# Substitutions in a minibinder against a DUF4351 domain-containing protein

A leucine with a lysine for its neighbor stands near the middle of this helical site, placing a water-avoiding side chain directly beside a charged one. It belongs to the target, a DUF4351 domain-containing protein from a Pseudomonadota bacterium.

Target sequence: MTFAEKLEARGEARGEARGKAEGRIEGKIEGKAASLEKLIALKFGECPEATIQRLKNATDSELDHWLEQILTANSVETLFQ

Starting binder, with 66 residues in three helices: SDEAFFDFLFAIKRGDTRGAEEVIREILRILFDLLYELGPDEPPRLHRRIDRAVDHLMAILRRLEA

Co-folded model of the target and the binder:
Amino acid sequence: MTFAEKLEARGEARGEARGKAEGRIEGKIEGKAASLEKLIALKFGECPEATIQRLKNATDSELDHWLEQILTANSVETLFQ
Amino acid sequence: SDEAFFDFLFAIKRGDTRGAEEVIREILRILFDLLYELGPDEPPRLHRRIDRAVDHLMAILRRLEA
């Protein structure tokens, strides 16, 4: 399944008809932070408050880096190293 | 590789045997949300890792539903 097909399936599943490249920079960063918080909580349990604040203050580049790291990280400490 | 991502996320939920399919669906929802927010372009390594994780999880989900 291609990336475009996955995006289309997601839009159809939610019943929303959205363009493929409609992201706003602010919404994109907030979405990345929210997704990362959810993955941390799912993988390691509840997300610590210090970590939540760190994500709120993160740059787009930091969020991309940590999203890549959460996929393989063994601990919260490893994630931020 | 990409199996490490799945193994760690699935291991978190392995103590809840009735929830294995539910855990996988929850992970897929998060990954689909992330793919939508990233768009098709950047960063390419993250997109590829997420794509592979989605493919692996969907294959497992199909086996569980069979």

All structures and binding effects here are computed from models, not measured.

Initially, binder F8 and I12 meet target K43, binder I30 and L34 lie around target S35, and binder L46 rests against target D64, L67 and E68. Each step alters the parent sequence, meaning the best design so far. Substitutions always refer to the binder.

## Step 1: I30->V + E37->L + R49->I

In terms of binding the target, I30->V + E37->L + R49->I is predicted to make the binder far superior to the parent sequence. Binder E37 only grazes target K28, G31 and K32, whereas L37 settles against them, plausibly because glycine leaves room and the lysine stems offer nonpolar surface. Binder I49 gains firmer contact with target E68 and L71, and V30 preserves the contacts with target S35, K38 and L39. The binder also shifts, losing contacts with target K6 and R10. All three substitutions carry forward, their contributions unresolved.

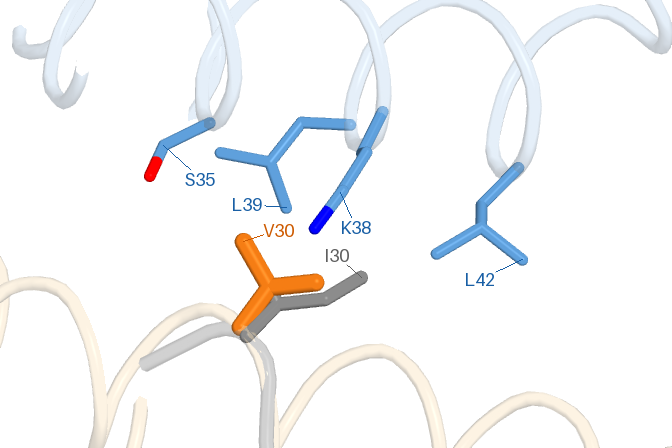
I30->V beside target S35, K38, L39 and L42, with the old side chain gray, the new one orange and target residues blue. The close-ups each come from a single predicted structure, whose polar contacts are dashed; the description keeps to bonds found in a majority of the models.

## Step 2: F8->Y + V30->N + E42->I

According to the prediction, F8->Y + V30->N + E42->I makes the binder no better or worse at holding the target. Binder Y8 reaches target F44 as well as K43, while N30 releases target K38. In the binder's loop, I42 gives up salt bridges to target K28 and K32 but removes a negative charge near target D60 and D64. Gains and losses may cancel, and the parent sequence stays.

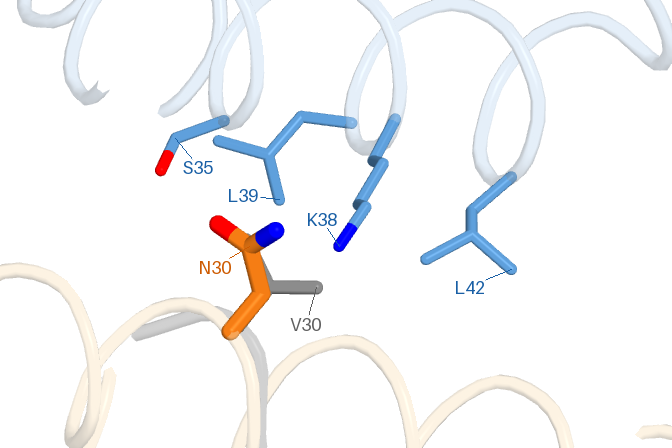
V30->N beside target S35, K38, L39 and L42.

## Step 3: L31->Y + P43->N + D51->E

For L31->Y + P43->N + D51->E, the computed consequence is that binding improves. Binder N43 forms a hydrogen bond to target D64, which proline only brushes and to which it has no hydrogen to donate. Binder Y31 keeps the contact with target L39, and position 51 has no lasting target partner before or after. The new bond is a reasonable but unproven explanation. All three substitutions are kept.

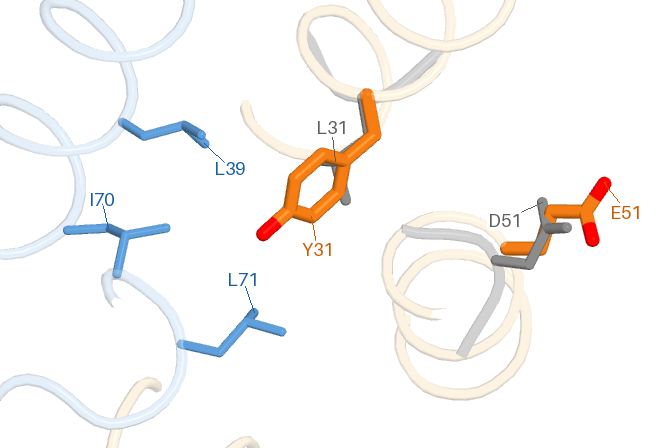
L31->Y + D51->E with target L39, I70 and L71.

## Step 4: F8->E + L38->W + L46->R

Provided F8->E + L38->W + L46->R is present, the binder's hold is expected to loosen greatly. The variant cannot be placed reliably, so its contacts are unknown. In the parent sequence, F8 lies against target K43 and L46 against target D64, L67 and E68. Charging both hydrophobic positions may spoil that packing, and tryptophan may crowd the loop. Nothing carries forward.

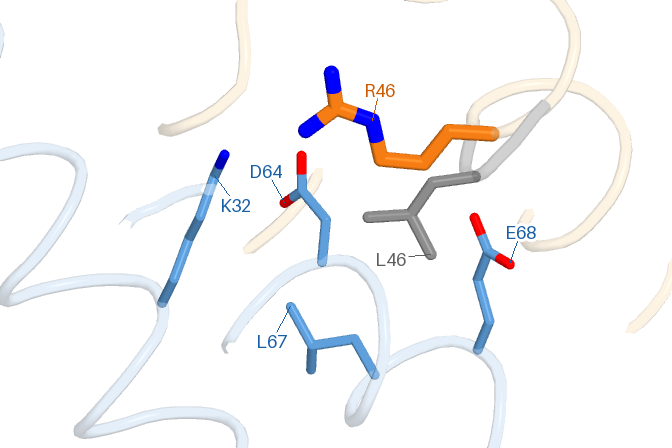
L46->R laid onto the earlier pose, with target K32, D64, L67 and E68.

## Step 5: V23->P + L38->K

The modelled interface after V23->P + L38->K is much less stable. Binder P23 loses valine's contact with target L42. Binder K38 sits closer against target K32, but its neighbor L37 loses that lysine. Proline interrupts helical hydrogen bonding and may distort the binder's second helix, while an added positive charge beside target K32 could also be costly. The pair is discarded.

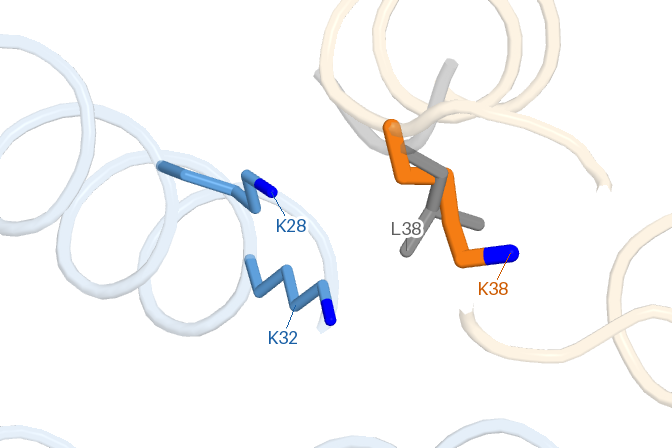
L38->K near target K28 and K32, with the old binder laid onto the new pose.

## Step 6: A11->Y + Y31->T

In terms of predicted binding, A11->Y + Y31->T makes the binder inferior to the parent sequence. Binder position 11 only skims target K43 with either side chain, while T31 loses tyrosine's contact with target L39. Threonine is probably too short to span the gap. The parent sequence stays.

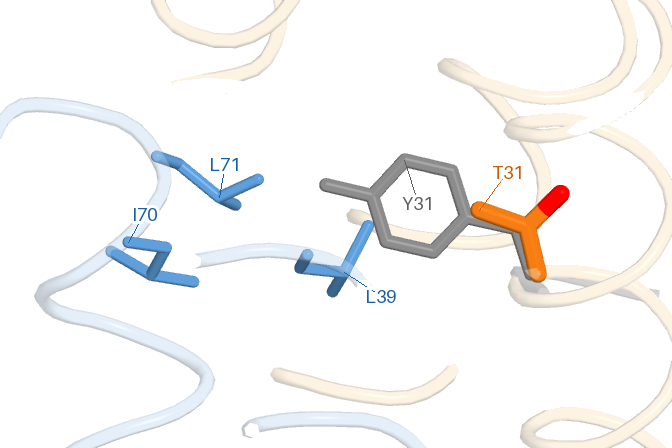
Y31->T with target L39, I70 and L71.

## Step 7: E26->F + V30->F + L38->Y

According to the prediction, E26->F + V30->F + L38->Y makes the binder far worse at holding the target. No trustworthy arrangement of the complex emerges. Beforehand, binder E26 meets target L42 and V30 fits among target S35, K38 and L39. Aromatic rings may be too bulky for this close approach, though no single substitution can be blamed. None is kept.

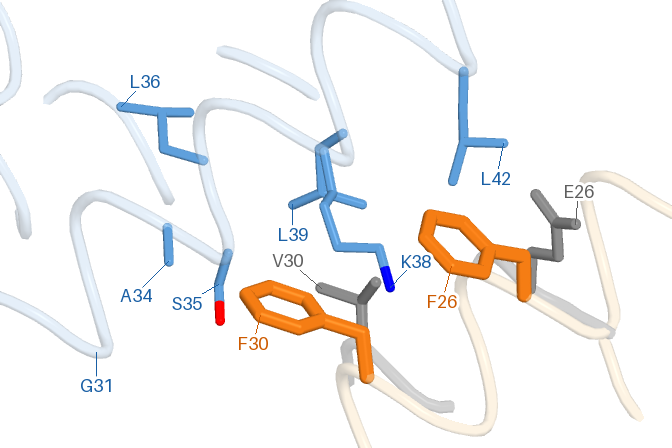
V30->F + E26->F laid onto the earlier pose, with target residues including S35, K38, L39 and L42.

## Step 8: V23->E + N43->Y

For V23->E + N43->Y, the predicted consequence is that binding worsens. Binder Y43 trades the hydrogen bond to target D64 for hydrogen bonding and packing with target K32, and E23 retains only a glancing contact with target L42. The binder shifts, and its L34 and L37 both lose target K32. A new bond may thus come at the price of existing packing. The pair is dropped.

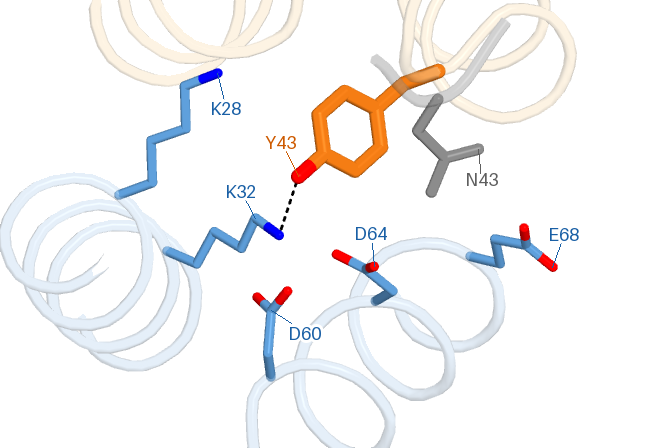
N43->Y with target K28, K32, D60, D64 and E68.

## Step 9: Y31->W + L37->M + E42->M

With Y31->W + L37->M + E42->M present, the binder's hold is predicted to loosen. Binder W31 reaches target I70 in addition to L39, but M37 loses target K32 and M42 loses the salt bridge to target K28. Since step 2 removes that bridge without net harm, positions 31 and 37 are the likelier sources of the decline. The parent sequence stays.

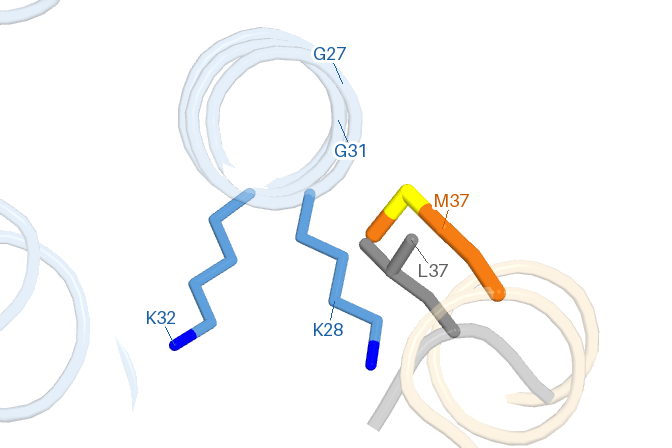
L37->M beside target G27, K28, G31 and K32.

## Step 10: V23->R + E42->P

The modelled interface after V23->R + E42->P is about as stable as before. Binder R23 maintains the contact with target L42, perhaps through its long hydrocarbon stem. Binder P42 forfeits the salt bridge to target K28, again suggesting that this charge pair contributes little overall. Neither substitution is adopted.

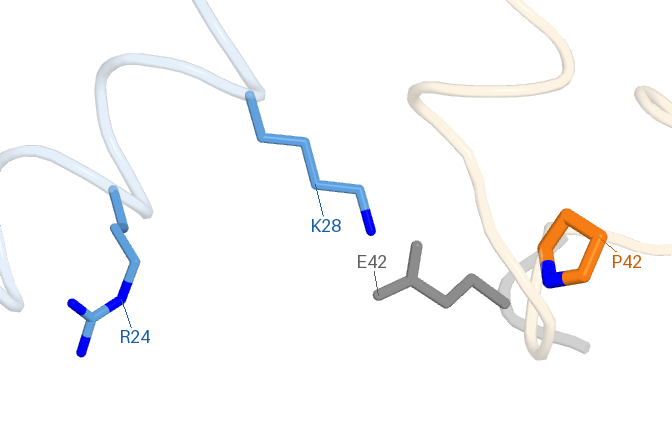
E42->P with target R24 and K28.

## Step 11: L38->V + E42->Q

In terms of binding the target, L38->V + E42->Q is predicted to make the binder far superior to the parent sequence. Binder V38 nestles against target K32, which leucine only grazes, while Q42 lets go of target K28. The binder repositions, bringing its F8 against target L39 and L71 and its I12 against target L42. The benefit may therefore come from hydrophobic packing well away from the altered loop. Both substitutions carry forward, and neither can take sole credit.

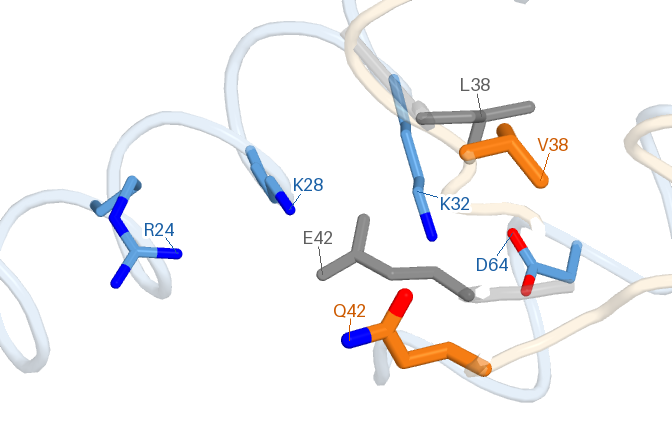
L38->V + E42->Q with target R24, K28, K32 and D64.

## Step 12: E21->S + L35->S

According to the prediction, E21->S + L35->S leaves the binder about equally able to hold the target. Neither binder position engages the target consistently, before or after, which may explain the tolerance. Elsewhere, binder L34 regains target K32 and binder I49 loses target E68. The parent sequence stays.

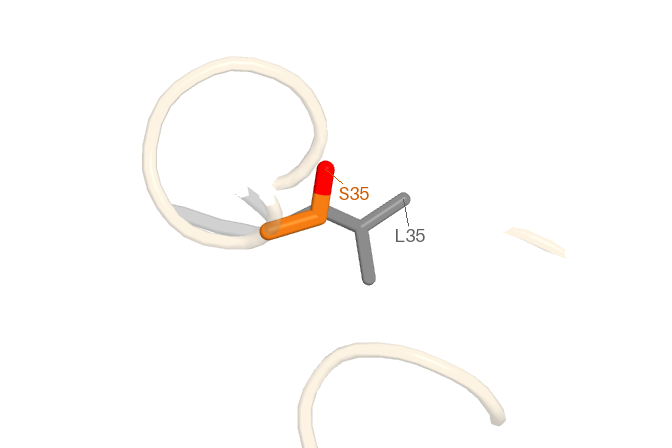
L35->S in the binder, with no target residue close enough to be drawn.

## Step 13: E3->R + I12->M + V30->A

For E3->R + I12->M + V30->A, the computed result is weaker binding. Binder position 3 remains off the interface, and M12 keeps isoleucine's contacts with target L42 and K43. Binder A30 still meets target L39 but loses target S35 and K38, and the pose changes. Alanine probably underfills the space that valine occupies. The substitutions are set aside.

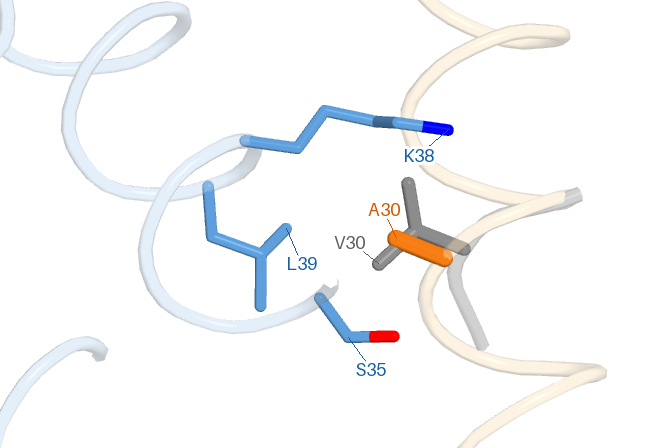
V30->A beside target S35, K38 and L39.

## Step 14: D16->H + L34->F + Y36->S

Provided D16->H + L34->F + Y36->S is present, the binder's hold is expected to loosen sharply. Binder F34 keeps target L67 but exchanges target S35 for K32, and binder F8 loses target L39. The larger ring at position 34 may disturb how the helices sit together. Binder S36 also loses a faint contact with target K28, and a new hydrogen bond from binder H16 to the backbone of target L42 apparently cannot compensate. Nothing is kept.

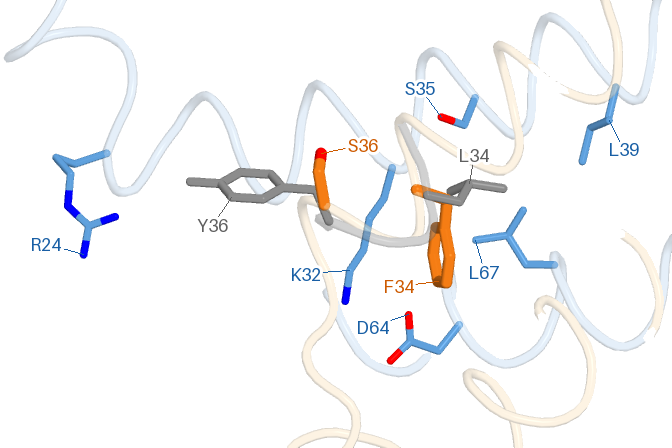
L34->F + Y36->S with target R24, K32, S35, L39, D64 and L67.

## Step 15: F5->Y + D33->G

The interface after F5->Y + D33->G is predicted to be less stable. Binder Y5 remains at the fringe near target L71, and G33 loses a light contact with target S35. Further off, binder F8 loses target L39 and L71, and binder I12 loses target L42. The local contacts explain little, but glycine's flexibility may unsettle the second helix. The parent sequence stays.

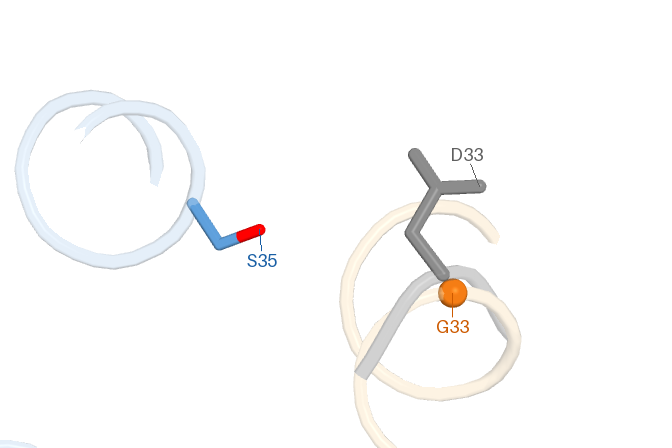
D33->G beside target S35.

## Step 16: I24->V + I27->A + F32->Q

In terms of computed binding, I24->V + I27->A + F32->Q makes the binder inferior to the parent sequence. Binder positions 24 and 32 have no regular target partner in either version, and position 27 only brushes target L42, so their contacts do not explain the decline. Removing hydrophobic bulk may weaken the binder's own core, consistent with a shifted pose in which binder I12 loses target K43. The variant is discarded.

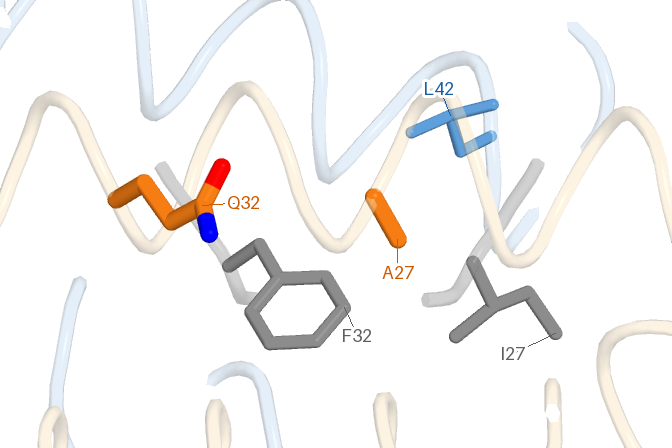
I27->A + F32->Q with target L42.

## The final design

The best design comes from step 11 and carries I30->V + L31->Y + E37->L + L38->V + E42->Q + P43->N + R49->I + D51->E. It is predicted to bind far better than the starting binder, and its interface is modelled with confidence.

Final sequence: SDEAFFDFLFAIKRGDTRGAEEVIREILRVYFDLLYLVGPDQNPRLHRIIERAVDHLMAILRRLEA

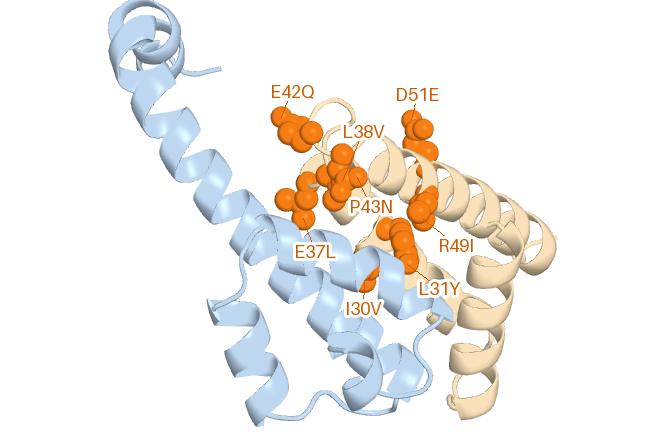
The final complex, with the target pale blue, the binder pale orange and side chains that differ from the start as orange spheres.

## What this target wants from a binder

Because substitutions arrive in groups, preferences at single positions are inferences. The predictions favor hydrophobic cover for target L39, L42, K43, I70 and L71, supplied by binder F8 and I12, with binder Y31 also against target L39. Around target S35, they favor medium aliphatic side chains at binder positions 30 and 34. Asparagine appears tolerable at 30, whereas variants with alanine there, or phenylalanine at either position, fare worse.

Near target K28, G31 and K32, the favored binder residues are leucine at 37 and compact valine at 38, and a salt bridge from binder position 42 appears dispensable. Along the target's acidic stretch, binder N43 hydrogen-bonds to target D64 and binder R45 pairs with target E68, with binder L46 and I49 providing nonpolar packing alongside.

The predictions argue against charges at binder positions 8 and 46, large side chains at 38, proline or glycine within the second helix, and stripping the hydrophobic residues that probably hold the binder's helices in place.